A phenylalanine sits on a helix of our target, surrounded by charged side chains and flanked by a stretch of strand. The target is coenzyme PQQ synthesis protein D (PqqD) from Novosphingobium, and our binder is a nanobody, numbered sequentially along its chain. Every structure and binding effect here is computed, and none is measured.

The target: MGKLVQRAWGMLGSAQENSTLLLNVQAGRYHELNEVASRIWELLAQPIDEDDIVATLEAEYDVPAADCRDQVIAFLRELRERGMLEVV

The starting nanobody: QVQLQESGGGLVQAGGSLRLSCTASGRSFSIYSMGWFRQAPGKDREFVAAISRLGLSTDNAGSVKGRFTISRDNAKNTVYLQMNSLKPEDTAVYYCAALSLSDSSDEENARYWGQGTQVTVSS

Structure prediction before any mutation:
């Protein structure tokens, strides 16, 4: 079993047409995810591993596989740095 | 080491727009999240917006929602702040910053700072 990750509990969000807004009420800020990042965020609603995220995006988008994995890795790292990702 | 240079500030009437640029020199621009902060006279420096290393996400102060947009072009080692619908309360010196990971405030995450560029919004 690979490491399972999911989005941090208690995050407030609003889905837009091609983006996602996440509120940090305590800091008076909002975080905006672009279209690809929004799709990854949706997949993180339940525990999932990195390989399954990559496979899902490769099936849904017409992108080179190497670029897809690099973007997933970078985005998950960004979420961890911001405290927005849990390891299950 | 990264050196940051802001440009694009100036005097503008309320309701107007400005685009700030911040160009980085040195290695590894793409390994930093980039941010904009501002400081009005007599006030503490405050967070405006930040953009992730690859531009997949942004973090934004609620006070600039719908008016300011941060973006970056890693091929040009440049981060931008598009400022629309400017108000007199947006008057400040705007600073570009390269951000590293920290468990504290975003200002404490800033590793490198630019010199600042003045934005003045008149009514």
């Amino acid at each position: 079993m690979g490491k399972l990750v999911q989005r941090a509990w208690g995050m407030l969000g609003s889905a837009q047409e091609n983006s996602t807004l996440l509120l940090n009420v305590q800091a008076g800020r909002y975080h905006e995810l672009n279209e690809v990042a929004s799709r990854i965020w949706e997949l993180l609603a339940q525990p999932i591993d990195e390989d399954d995220i990559v496979a899902t995006l490769e099936a849904e988008y017409d992108v080179p596989a190497a670029d897809c994995r690099d973007q997933v890795i970078a985005f998950l790292r960004e979420l961890r740095e911001r405290g927005m990702l849990e390891v299950v | 080491q990264v050196q940051l240079q802001e440009s694009g500030g100036g005097l503008v009437q309320a309701g107007g727009s400005l685009r700030l640029s911040c160009t980085a020199s040195g290695r590894s621009f793409s390994i930093y999240s980039m941010g904009w902060f501002r400081q009005a006279p007599g006030k503490d420096r405050e967070f405006v917006a930040a953009i992730s290393r690859l531009g997949l996400s942004t973090d934004n102060a609620g006070s600039v929602k719908g008016r300011f947009t941060i973006s970056r072009d890693n091929a040009k080692n440049t981060v931008y702040l598009q400022m629309n619908s400017l108000k007199p309360e947006d008057t400040a010196v705007y600073y570009c910053a390269a951000l590293s990971l920290s468990d504290s405030s975003d200002e404490e995450n800033a590793r490198y700072w630019g010199q600042g560029t003045q934005v003045t919004v008149s009514s």

That phenylalanine is F75. The binder's CDR2 and adjoining framework run alongside target residues 28 to 34, pairing backbone to backbone. We compare each design with the best so far, which we call the parent.

## Design 1

We edit L to F at position 56 and D to S at 59, in CDR2, and L to F at 101, in CDR3. Predicted binding trails the parent's. Binder L56 rests against target F75, while binder D59 forms salt bridges with target R29 and R82. Serine gives up that charge, and no reliable pose emerges.

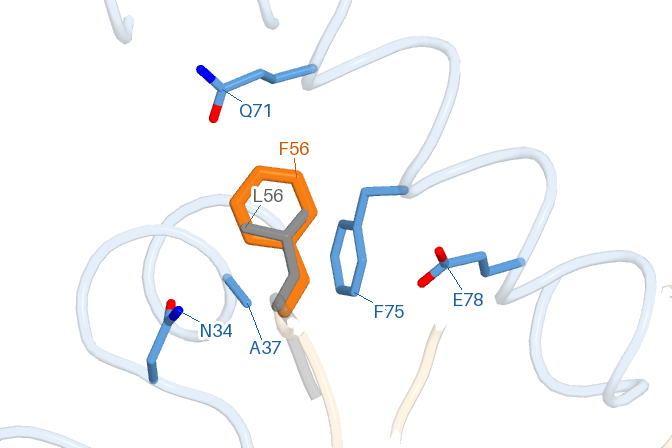
L to F at 56 near target N34 and F75, with the old side chain gray, the new orange and the target blue. These views use one predicted model apiece and draw its polar contacts as dashes; the text goes by what most predictions agree on, which may be fewer bonds.

## Design 2

With L to W at position 56 and D to Y at 59, predicted recognition is poorer. Tryptophan may crowd target F75, and tyrosine cannot replace the salt bridges.

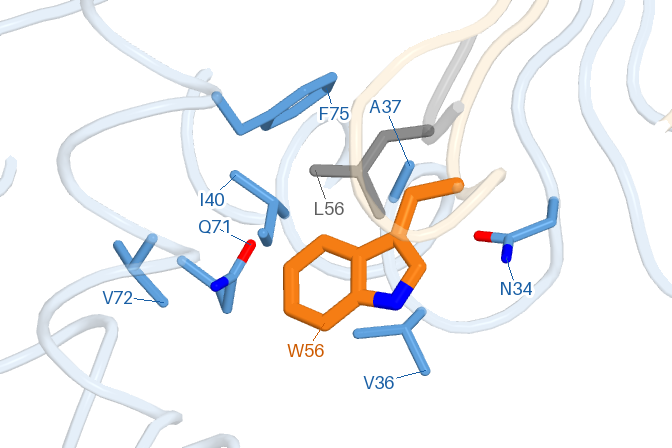
L to W at 56, with target A37, I40 and F75.

## Design 3

Applied together in CDR2, R to K at position 53, L to T at 54 and S to T at 57 disfavor modelled binding. Lysine keeps a positive charge near target R77, and threonine may disturb the hydrogen bond from binder S57 to target H31. The pose is too uncertain to tell.

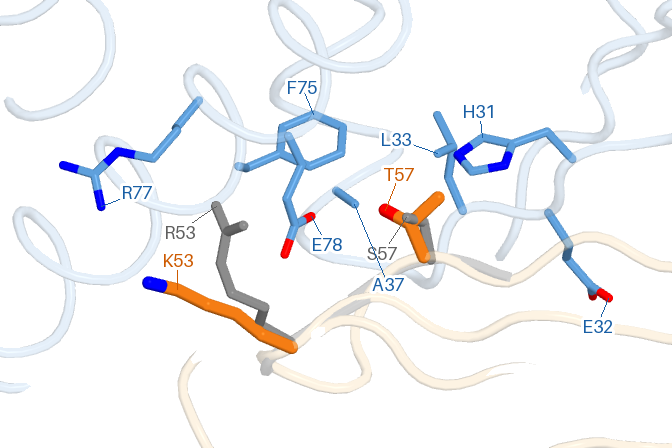
The edits at 57 and 53, overlaid on the parent's pose near target H31 and R77.

## Design 4

Next come S to H at position 52, R to H at 53 and L to Y at 56, all in CDR2. They weaken the predicted interaction. Binder S52 hydrogen-bonds to target E78, and a ring may not fit in its place.

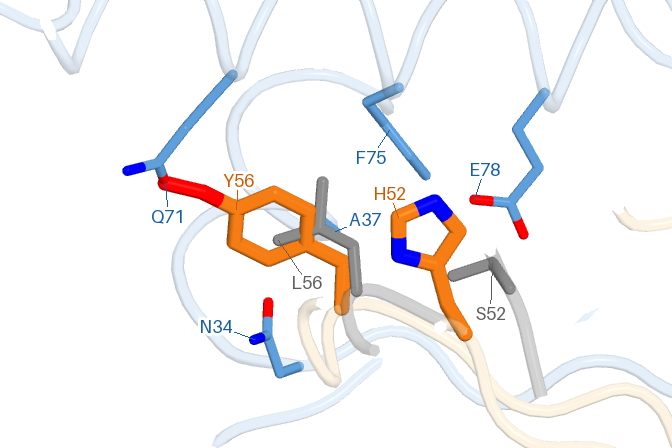
The edits at 56 and 52, with target F75 and E78.

## Design 5

We try S to Y at position 52 and, in CDR3, L to Y at 101 and D to W at 106. Computed binding falls behind the parent's. Binder L101 and D106 only graze the target, so bulk at 52 is again a suspect.

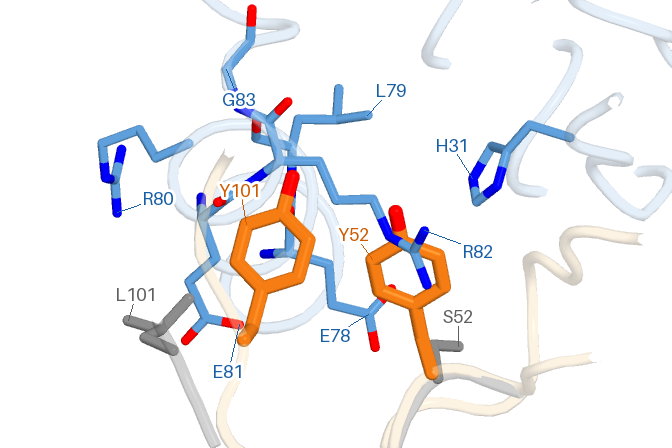
Tyrosines at 52 and 101, overlaid on the parent's pose near target E78 and E81.

## Design 6

With L to I at position 56, D to L at 59 and D to R at 106, modelled recognition is poorer. The binder loses two acids near target R29 and gains an arginine, which plausibly repels it.

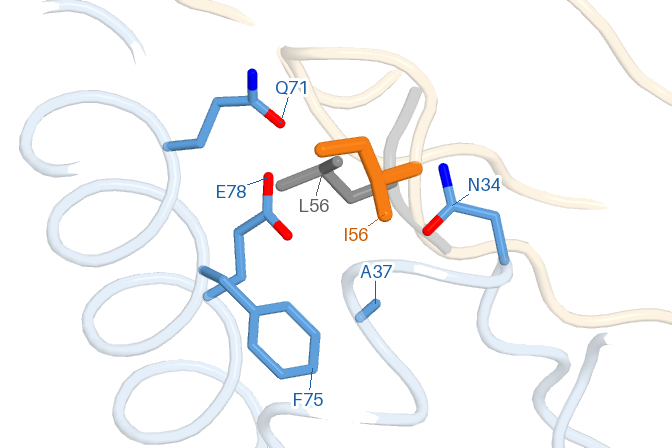
L to I at 56, overlaid on the parent's pose near target F75.

## Design 7

R to E at position 53, L to T at 56 and D to P at 59 disfavor predicted binding. Glutamate could suit target R77, but threonine offers target F75 less nonpolar surface, and proline removes the salt bridges and may distort the paired backbone.

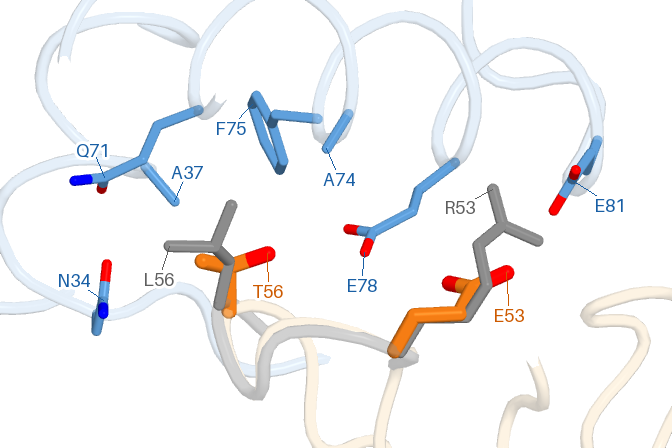
The edits at 56 and 53, overlaid on the parent's pose near target F75 and E78.

## Design 8

In CDR2, L to F at position 56 and T to S at 58 weaken the computed interaction. Their backbones bond to target N34 and E32, respectively. Binder D59 is untouched, yet the pose becomes uncertain, suggesting this stretch is sensitive to side-chain shape.

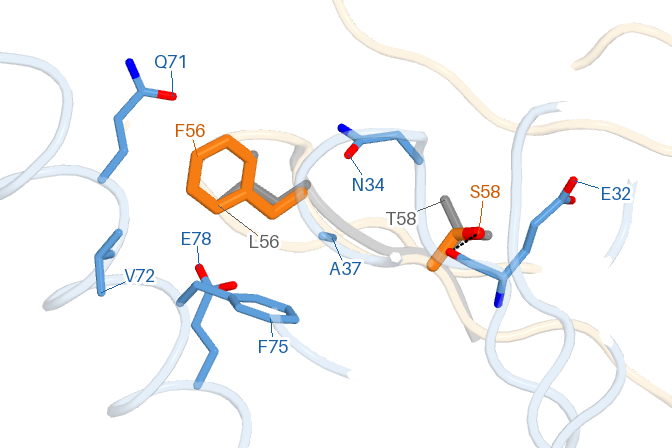
The edits at 56 and 58, with target E32, N34 and F75.

## Design 9

In CDR3 we edit S to G at position 102, S to D at 104 and E to S at 108. Predicted binding trails the parent's. None of the original residues touches the target consistently, so contacts don't explain this.

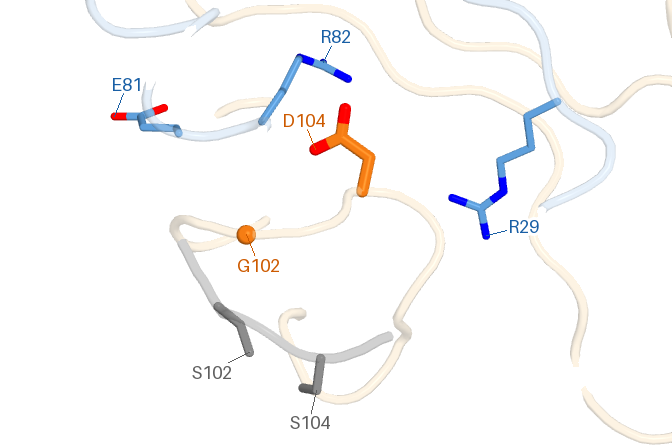
The edits at 104 and 102, overlaid on the parent's pose near target R29, E81 and R82.

## Design 10

With S to N at position 57 and T to N at 58, predicted recognition is poorer. Binder S57 lies against target H31 and L33, and a larger polar group may sit badly beside that leucine.

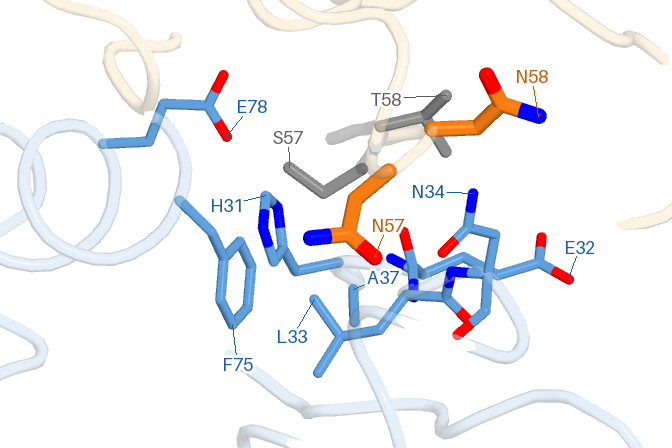
Asparagines at 57 and 58, overlaid on the parent's pose near target H31 and L33.

## Design 11

L to F at position 54, D to Y at 103 and S to A at 104 favor modelled binding. Binder L54 only brushed the helix, whereas F54 lies against target D70, Q71 and A74. In CDR3, binder Y103 gains contact with target E81 and R82, while A104 makes no lasting contact.

The rings' added surface probably outweighs the loss of hydrogen bonds to target H31 and Y30 and of the salt bridge from binder D59 to target R29. This becomes the parent.

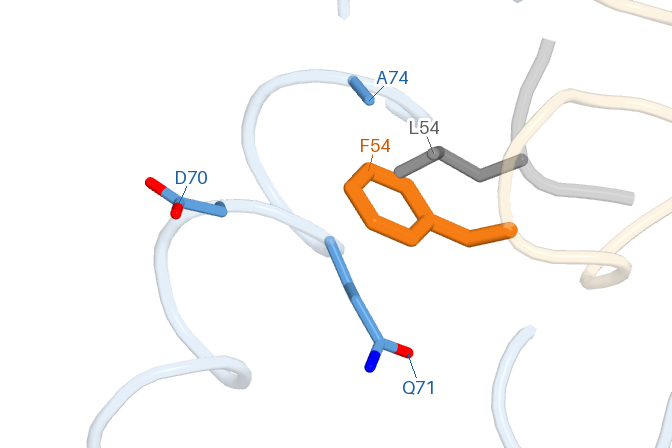
L to F at 54, with target D70, Q71 and A74.

## Design 12

L to M at position 56, S to W at 57 and T to I at 58 weaken the predicted interaction. In the new parent, binder S57 hydrogen-bonds to target E78. Tryptophan may be too large for that spot, though either neighboring edit could be responsible.

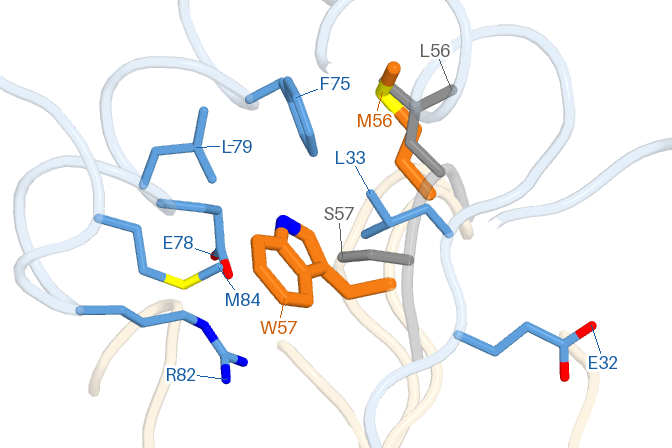
The edits at 56 and 57, with target L33, F75 and E78.

## Design 13

We edit L to I at position 56, S to G at 102 and S to R at 105. Computed binding falls far below the parent's. Binder S102 now hydrogen-bonds to target E81, which glycine's lack of a side chain may prevent, and the arginine arrives near target R29.

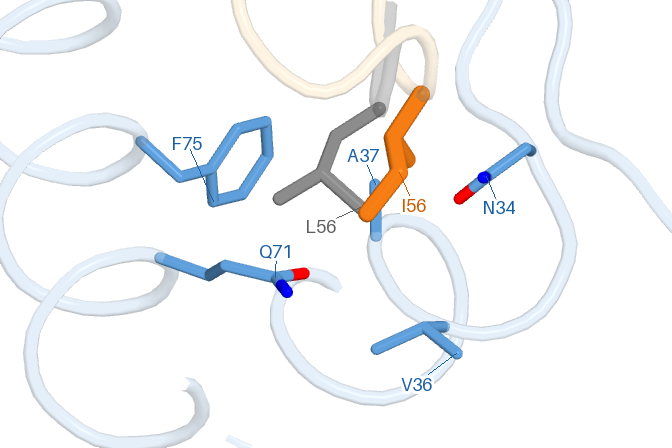
L to I at 56, overlaid on the parent's pose near target V36, Q71 and F75.

## Design 14

With F to Y at position 54, G to L at 55 and Y to G at 103, predicted recognition is much poorer. The ring against target E81 and R82 disappears, and leucine may strain CDR2 near target N34.

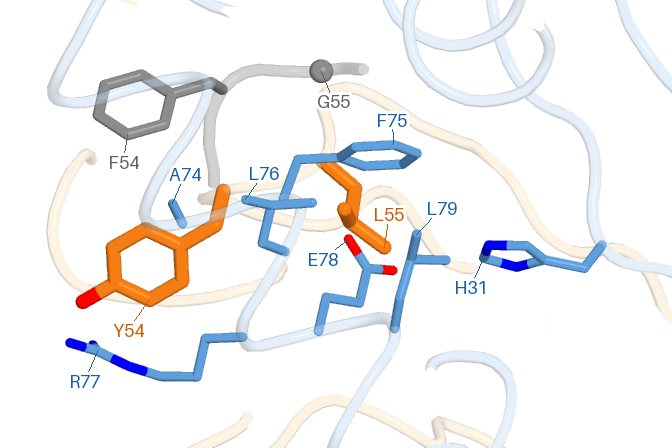
The edits at 54 and 55, overlaid on the parent's pose near target A74 and E78.

## Design 15

S to H at position 52, L to K at 56 and S to N at 57 strongly disfavor modelled binding. Lysine brings a charge to where leucine meets target V36 and F75, a likely cost, and no dependable pose remains.

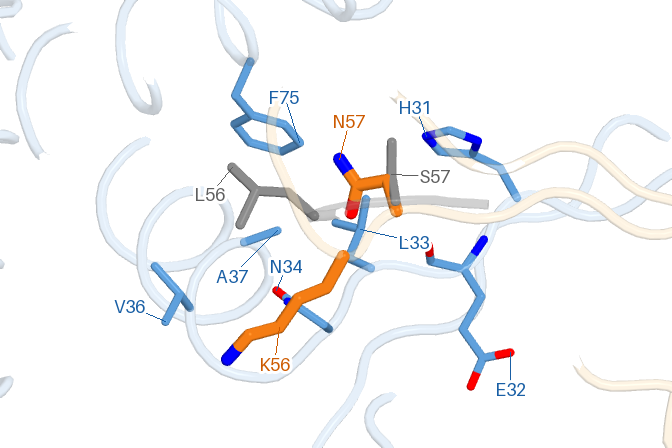
The edits at 56 and 57, overlaid on the parent's pose near target L33 and F75.

## Design 16

S to G at position 52 and S to I at 57 greatly strengthen the predicted interaction. Binder I57 gives up serine's hydrogen bond but nestles among target L33, F75, E78, R82 and M84. It appears to fill a largely nonpolar pocket, perhaps with room made by G52, though neither edit is tested alone.

The backbone of binder R53 also gains a hydrogen bond to target E78, while binder T58 loses one to target H31. We carry this design forward.

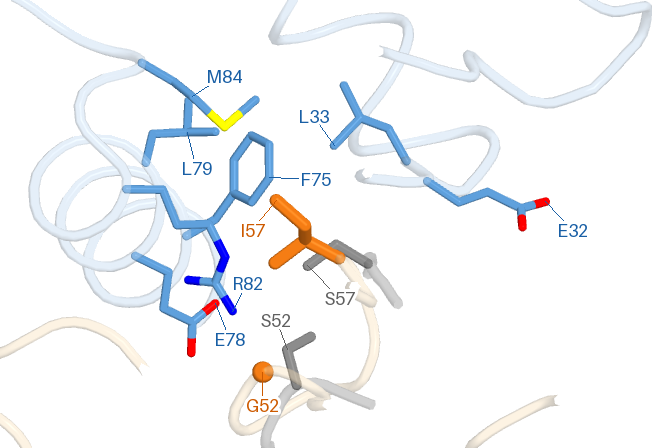
The edits at 57 and 52, with target L33, F75, R82 and M84.

## Design 17

We edit I to S at position 31, in CDR1, with L to H at 101 and R to D at 111, in CDR3. Predicted binding surpasses the parent's. Binder H101 merely skims target E81, as leucine did, and the others make no lasting contact, so the interface offers no clear explanation. This is our new parent.

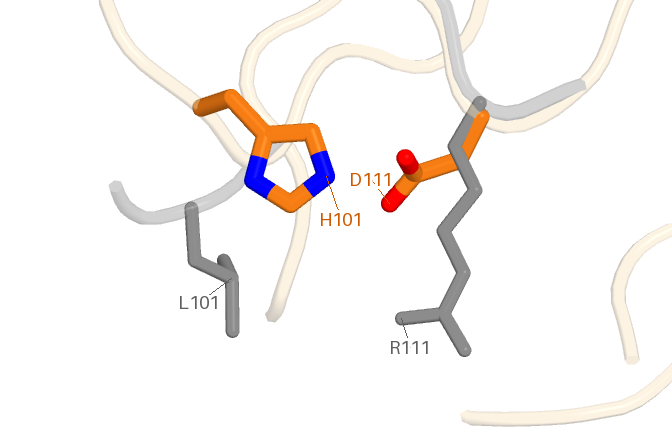
The edits at 101 and 111, with the old binder overlaid on the new pose and no target residue close enough to draw.

## Design 18

With F to N at position 54, L to T at 56 and D to Y at 59, computed recognition is much poorer. Small polar residues replace the binder's packing against target A74 and F75, and the salt bridge to target R82 goes too. Any of these could contribute.

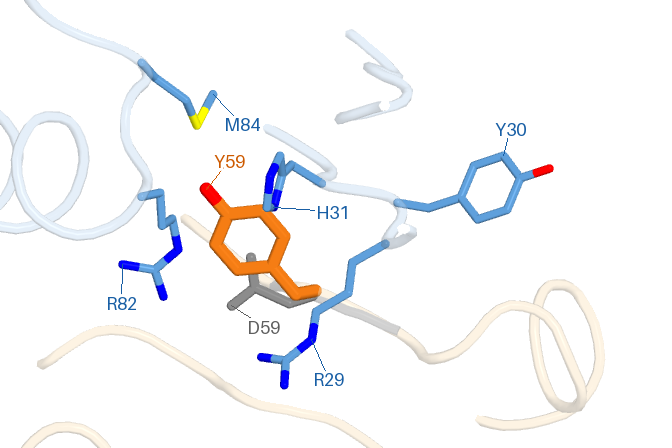
D to Y at 59, overlaid on the parent's pose near target H31 and R82.

## What this target wants

The best overall is design 17, which also carries the edits of designs 11 and 16. Its modelled interface is confident, and its predicted binding is far better than the start's.

The final nanobody: QVQLQESGGGLVQAGGSLRLSCTASGRSFSSYSMGWFRQAPGKDREFVAAIGRFGLITDNAGSVKGRFTISRDNAKNTVYLQMNSLKPEDTAVYYCAALSHSYASDEENADYWGQGTQVTVSS

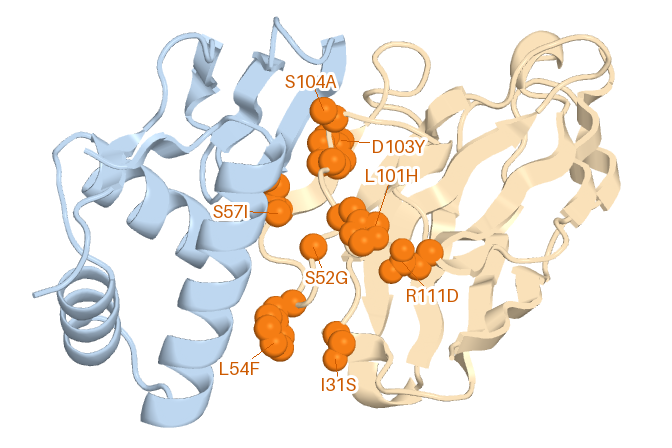
The final complex, with the target pale blue, the binder pale orange and the changed side chains as orange spheres.

The predictions favor a CDR2 that pairs with the target's strand and lays nonpolar side chains against its helix. That means binder L56 on target F75, I57 between target L33 and M84, F54 over target A74, and a small residue at 52. Binder L56, T58 and N60 supply the backbone pairing.

Around this core, they favor the binder's aromatic Y103 against target R29 and R82, and acids facing those arginines: D106 for R29 and D59 for R82.

They argue against rings at binder position 52, new positive charge near target R29, and replacing binder L56 or D59. These edits always come with others, so the individual blame remains an inference.